Mutations in an antibody Fv modelled against an Ensifer CSD domain-containing protein

The target was a CSD domain-containing protein from Ensifer: MITGTIMRFDFNRGYGFVQPEDGSRAVYVDARALYRSGIKSIFPGQTFRFEIWKDEKGRIAARNLRL

The starting Fv, with heavy (H:) and light (L:) chains each numbered sequentially, was: VH: QVQLVQSGAEVKKPGSSVKVSCKASGGSISSGGVSWVRQAPGQGLEWMGWIVPKYSLTNYAQKFQGRVIITADESSNTAYMELNSLKSEDTAVYYCAKPPLDYSDSDDFDDSGIFPIWGQGTMVTVSS VL: DIVLTQTPLSLPVSLGDQASISCRSSQSVVASNGTNVLHWYLQKPGQSPKLLIYKASNRASGVPDRFSGSGSGTDFTLKISRVEAEDLGVYFCSQNVNGLPTTFGAGTKLELK

The two are predicted to dock like this:
Amino acid sequence: MITGTIMRFDFNRGYGFVQPEDGSRAVYVDARALYRSGIKSIFPGQTFRFEIWKDEKGRIAARNLRL
Amino acid sequence: QVQLVQSGAEVKKPGSSVKVSCKASGGSISSGGVSWVRQAPGQGLEWMGWIVPKYSLTNYAQKFQGRVIITADESSNTAYMELNSLKSEDTAVYYCAKPPLDYSDSDDFDDSGIFPIWGQGTMVTVSS
Amino acid sequence: DIVLTQTPLSLPVSLGDQASISCRSSQSVVASNGTNVLHWYLQKPGQSPKLLIYKASNRASGVPDRFSGSGSGTDFTLKISRVEAEDLGVYFCSQNVNGLPTTFGAGTKLELK
């Protein structure tokens, strides 16, 4: 589990990016991943614990996000 | 082209709640996000929050966190904004607005703040 | 949050005048791709806001070419080359850089002298 902060989210396209605390590259997150993680609301600067995985399209993405 | 039609004006007492509806026609409420914006009489525009209707994912302005609930119902093609614990300063016109589904710049992450489509507004008056 | 400061708050004009409205942001509204994420709306009396200009300089569909937007970074200007009666109302700038949160300027009322 990695800790990071949601920095940007495009609610029209339904995706955004989480910045890991360790300064590594920002990680893709979408509304589907948030929904599957039981997260119903987000706000600027909100912190999550999450797993990095390679999704079915080959993207490095966040999953299993927890507050 | 999508059109947004909102519910009618309401008069409320302090401490009560209001739920404003925003029905889409000519397109789906779920074709992109929905934003809610209010305007007190003689004042500027104040963004309240947004929803991704497909996944019911919300973001609320800090000022309204804990008092506002934004929802969407795909079966009725309608988004809702509920504001609780009303005060006189909540007297305002409440608008729903939608960004375009596909602005052309795929690199422009921030198209979601462009509102070409607005509901007609719903006046909510809070008085004793 | 990014604060947008509009000047002037009231702009008295005669029909046919040029008009210029300023919007200044407390922080850069430039996205990582270089786009200025700053938009302009007109709200006529009794009406919902109407999008005029998006991304600093692009006219929305149906907006006459007498409207133009310019600026970058933190300083933006909306110009109307020849004011017509239908242009009267309140002009708002807005920004949504990074997608969270949206903010609006306080407005500039364009009105007859």

All structures and binding effects described here were predicted computationally, and none is an experimental observation.

The first candidate, H:Y55R/L:G99D, ranked far worse than the starting sequence. H:Tyr55 in CDR-H2 had rested against the target's helical residues Ala31, Arg32 and Tyr35, whereas L:Gly99 in CDR-L3 had no stable contact. The mutant could not be placed reliably. An arginine near target Arg32 may have been repelled, but the two mutations were not separated.

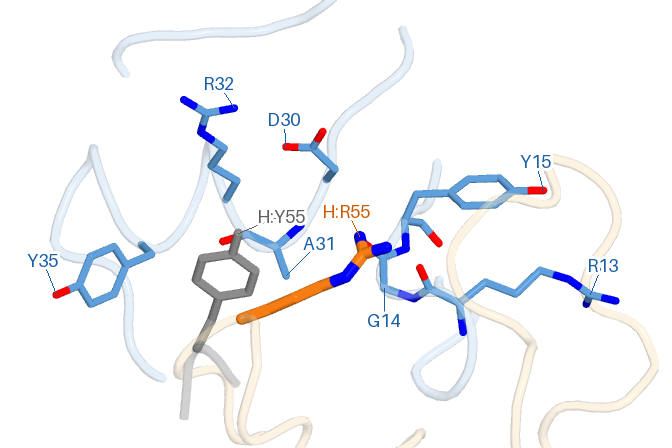
H:Y55R overlaid on the parent pose, with the old side chain in gray, the new one in orange and target residues, including Ala31, Arg32 and Tyr35, in blue. In every panel, a dashed line is a polar contact in that particular model; the text goes by what most predictions agree on, which may be fewer bonds.

H:W50Y/H:N59I produced a large predicted loss. In the parent sequence, H:Trp50 lay against target Phe11 and H:Asn59 hydrogen-bonded to the backbone of target Ile42. These CDR-H2 mutations shrank the aromatic ring and removed the polar amide. Either could have mattered, and no dependable model of the complex emerged.

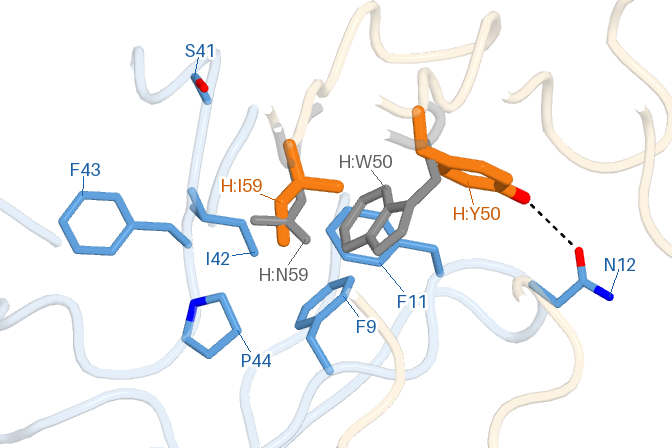
H:W50Y/H:N59I with target Phe9, Phe11 and Ile42.

With H:F109M, predicted binding was reduced. This CDR-H3 phenylalanine had covered the target's strand residues Arg8, Phe9, Asp10, Tyr15, Gly16 and Phe17. Methionine lost Phe9 and Gly16, suggesting that in this setting the flexible chain filled the surface less fully than the ring.

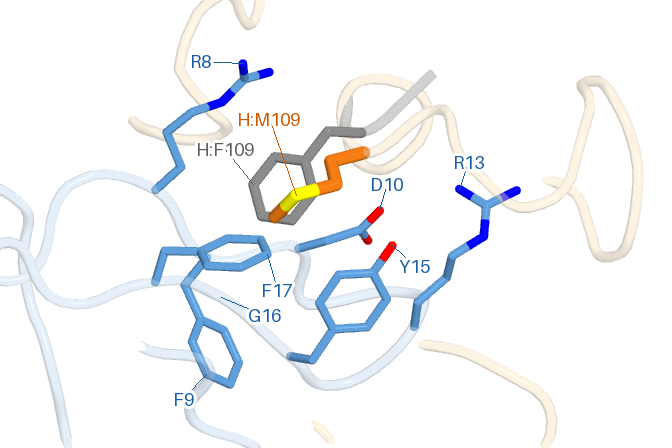
H:F109M among target Arg8, Phe9, Tyr15 and Phe17.

H:D102P ranked better and became the parent sequence. The CDR-H3 aspartate had made no lasting contact, whereas proline lay against target Asn12, and H:Phe115 now reached target Phe11. Proline restricts the backbone and may have held the loop in a suitable shape.

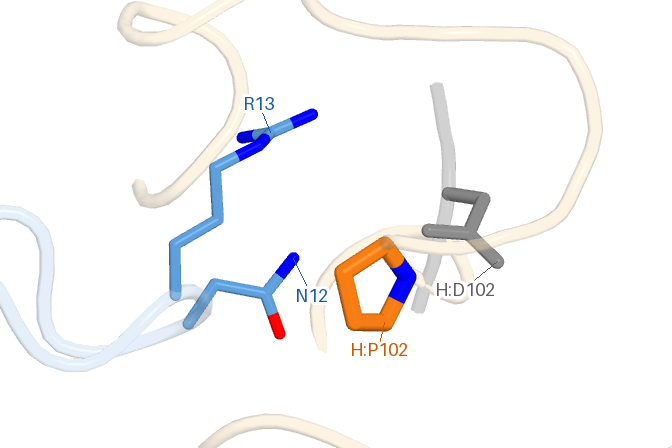
H:D102P beside target Asn12 and Arg13.

At the adjacent position, H:Y103D brought a predicted gain and was also carried forward. The tyrosine had no consistent partner, while aspartate grazed target Arg13, and the contact between H:Phe115 and target Phe11 disappeared. Attraction between opposite charges was a plausible cause, although so marginal a contact did not establish it.

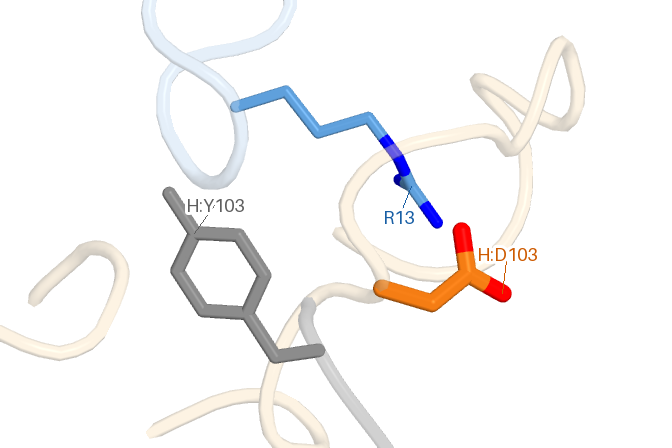
H:Y103D with target Arg13.

The candidate H:Y55L/H:P102Y was expected to be a much weaker binder. It removed both the aromatic ring on the target helix and the proline against target Asn12. Its binding geometry was uncertain, and the loss could not be assigned to either site.

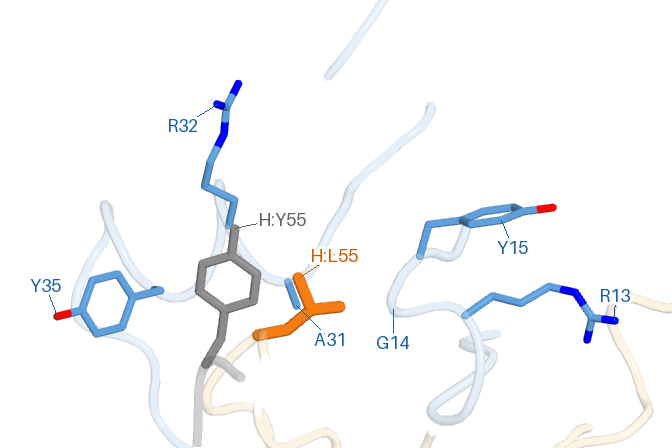
H:Y55L overlaid on the parent pose near target Ala31, Arg32 and Tyr35.

Predicted binding fell sharply with H:G33D/H:S112A. The backbone of H:Gly33 in CDR-H1 had hydrogen-bonded to target Asn12, and H:Ser112 in CDR-H3 had touched target Phe11. No reliable complex was obtained. A charged side chain may have crowded the glycine site, though loss of the serine hydroxyl could also have contributed.

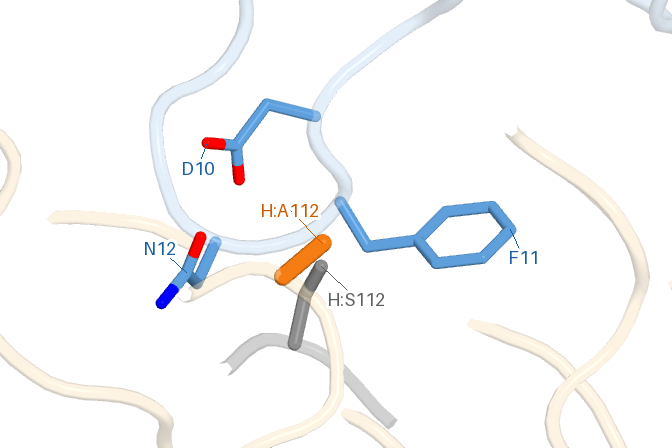
H:S112A with target Asp10, Phe11 and Asn12.

H:L101E/H:D103Y gave a poorer predicted binder. Neither leucine nor glutamate at H:101 engaged the target steadily, and restoring H:Tyr103 removed the light touch on target Arg13. This agreed with the earlier preference for aspartate at H:103, although the effect of the glutamate remained unknown.

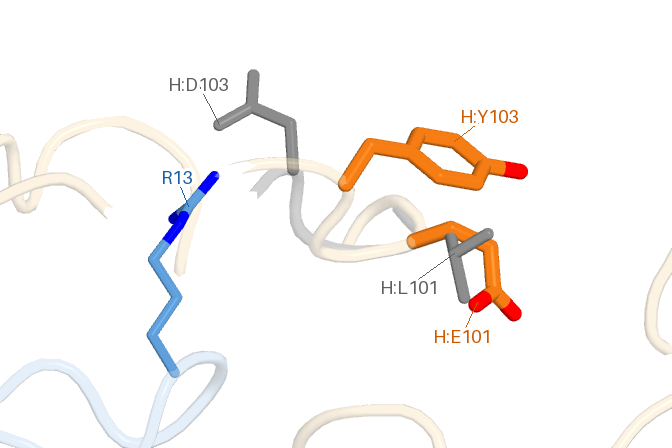
H:L101E/H:D103Y with target Arg13.

The single mutation H:L57Y ranked far worse. H:Leu57 in CDR-H2 had nestled among target Phe9, Ala31, Leu34, Ser41 and Ile42, a largely hydrophobic pocket. The mutant had no trustworthy pose, but the longer, hydroxyl-bearing ring probably fitted this site poorly.

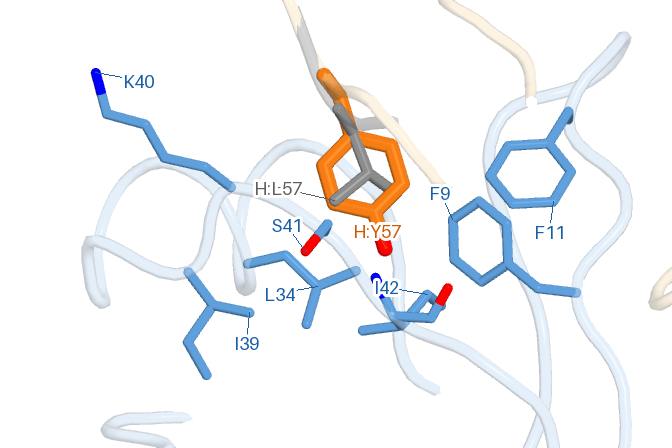
H:L57Y among target Phe9, Leu34, Ser41 and Ile42.

H:G32D led to a large predicted loss. H:Gly32 in CDR-H1 had only brushed target Asn12, and the mutant could not be positioned with confidence, so contacts did not explain the size of the effect. The loop may have depended on the small size or backbone freedom of glycine.

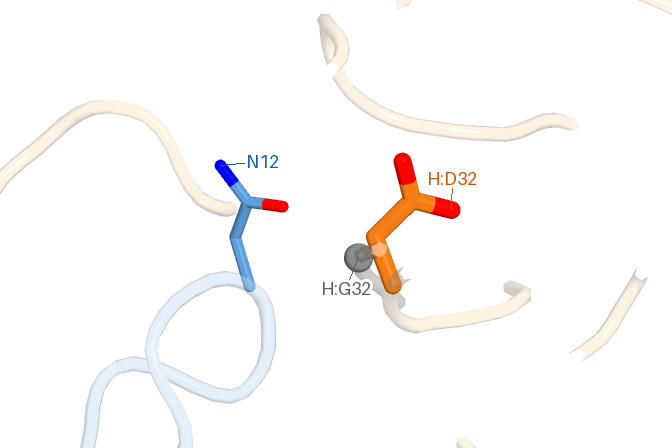
H:G32D beside target Asn12.

For H:G33V, predicted binding was greatly reduced. Valine kept the backbone hydrogen bond to target Asn12 and added contact with target Phe11. Elsewhere, H:Ser112 gained a hydrogen bond to the backbone of target Asn12, while H:Asn59 lost its packing against target Ile42. These changes did not readily account for the loss, which may have reflected strain from a branched residue in a glycine site.

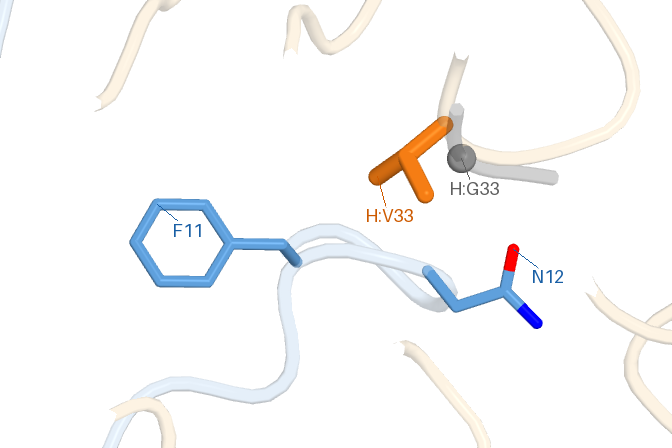
H:G33V with target Phe11 and Asn12.

On its own, H:W50Y made a far poorer predicted binder. In this parent sequence, the tryptophan spanned target Phe9, Phe11 and Ile42, whereas tyrosine reached only Phe11. New contacts from H:Leu57 and L:Leu100 to target Phe11 did not compensate, suggesting that the broad indole was needed to bridge this hydrophobic patch.

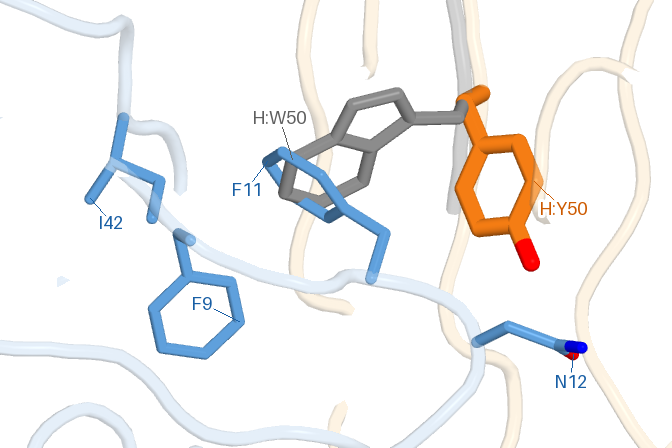
H:W50Y with target Phe9, Phe11 and Ile42.

H:Y55I/H:T58L ranked far below the parent sequence. H:Thr58 in CDR-H2 had paired its backbone with those of target Lys40 and Ile42 and formed further hydrogen bonds with target Lys40 and Ser41. Leucine had no hydroxyl to offer this network, and isoleucine removed the ring from the target helix. The pose was unresolved, as was the share of each mutation in the loss.

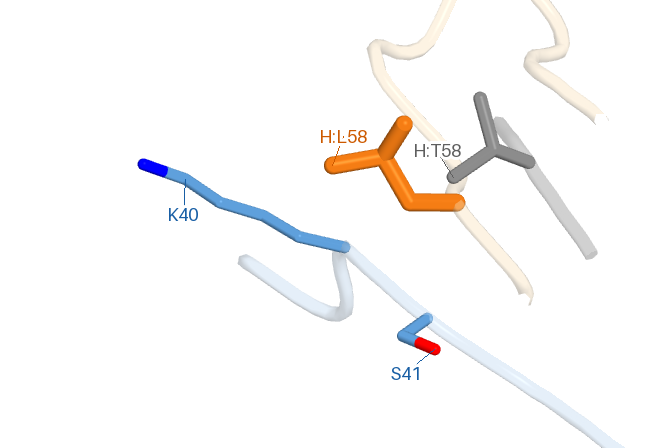
H:T58L beside target Lys40 and Ser41.

H:F109M/L:P101T improved predicted binding, and both mutations entered the parent sequence. H:Met109 retained the phenylalanine's contacts with target Arg8, Phe9, Asp10 and Tyr15 and added Phe17. In CDR-L3, L:Thr101 settled against target Pro44, which the proline had scarcely reached. The light chain also engaged more widely: L:Ser32 hydrogen-bonded to target Arg8, L:Leu100 lay against the same arginine, and L:Asn98 formed a backbone pairing with target Phe9. Replacing the proline may have freed CDR-L3 to approach the target. However, L:P101T was never tried alone, and H:F109M had ranked worse in a different parent, so the gain could be credited only to the pair.

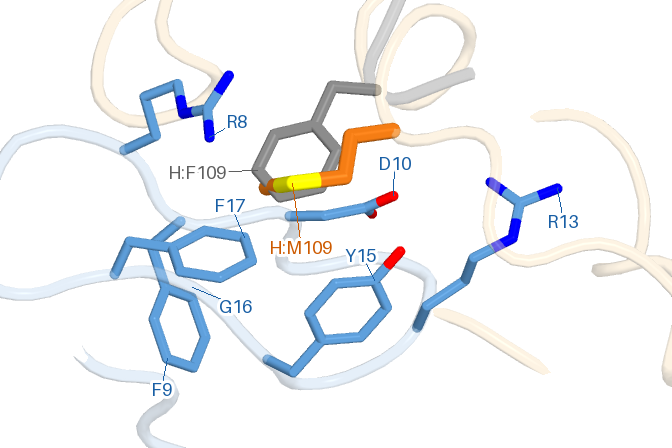
H:F109M with target Arg8, Phe9, Asp10, Tyr15 and Phe17.

The H:L57D candidate was expected to bind much more weakly. It replaced the leucine among target Phe9, Ala31, Leu34, Ser41 and Ile42 with a charged residue, and no convincing pose resulted. Burying a carboxylate was probably costly. Together with the tyrosine result, this suggested that the pocket required both nonpolar character and a suitable size.

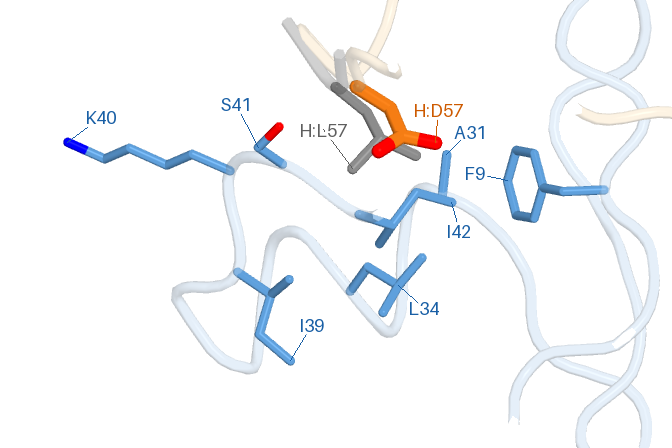
H:L57D overlaid on the parent pose among target Phe9, Ala31, Leu34 and Ile42.

H:S56G/H:D111T left predicted binding essentially unchanged and was not retained. Glycine at H:56, like serine, only skimmed target Lys40. H:Asp111 had formed a salt bridge with target Arg13 while lying near the like-charged target Asp10, whereas threonine made only glancing contacts with these residues and target Asn12. The backbones of H:Asp103 and H:Ser106 gained hydrogen bonds to target Arg13, and H:Ser112 met target Asp10. These additions and the relief of repulsion may have offset the lost salt bridge.

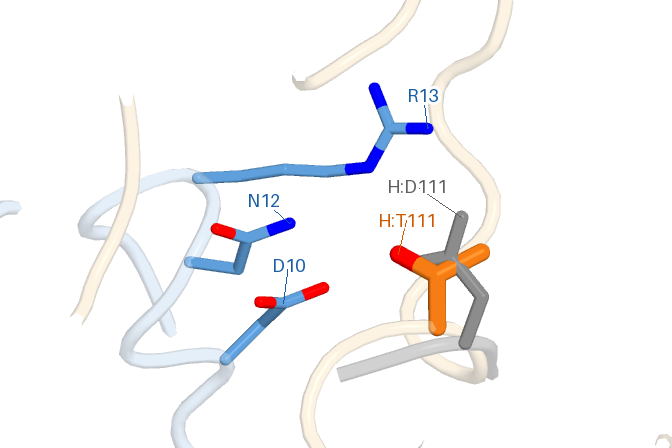
H:D111T with target Asp10, Asn12 and Arg13.

The best design carried H:D102P/H:Y103D/H:F109M/L:P101T, ranked far better than the starting Fv and had a confidently predicted interface. Its sequence was: VH: QVQLVQSGAEVKKPGSSVKVSCKASGGSISSGGVSWVRQAPGQGLEWMGWIVPKYSLTNYAQKFQGRVIITADESSNTAYMELNSLKSEDTAVYYCAKPPLPDSDSDDMDDSGIFPIWGQGTMVTVSS VL: DIVLTQTPLSLPVSLGDQASISCRSSQSVVASNGTNVLHWYLQKPGQSPKLLIYKASNRASGVPDRFSGSGSGTDFTLKISRVEAEDLGVYFCSQNVNGLTTTFGAGTKLELK

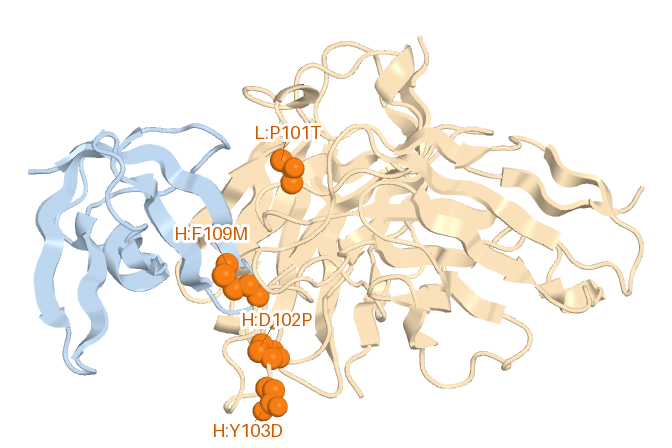
The final complex, with the target in pale blue, the Fv in pale orange and the side chains that differ from the start as orange spheres.

Overall, the predictions favored an interface anchored by CDR-H2: a broad tryptophan at H:50 across target Phe9, Phe11 and Ile42, and a leucine at H:57 in the neighboring pocket. Tyrosine at H:55 on the target helix and a hydrogen-bonding threonine at H:58 also appeared worth keeping, although they were changed only in double mutants. Around target Asn12 and Arg13, the preferred residues were glycines at H:32 and H:33, proline at H:102 and aspartate at H:103, while the H:Asp111 salt bridge seemed replaceable. The target strands were covered by a large nonpolar residue at H:109, with methionine favored only in the candidate that also placed L:Thr101 against target Pro44. The changes to avoid, according to the predictions, were adding side chains at the two CDR-H1 glycines, shrinking the ring at H:50, and introducing charge or extra bulk at H:57.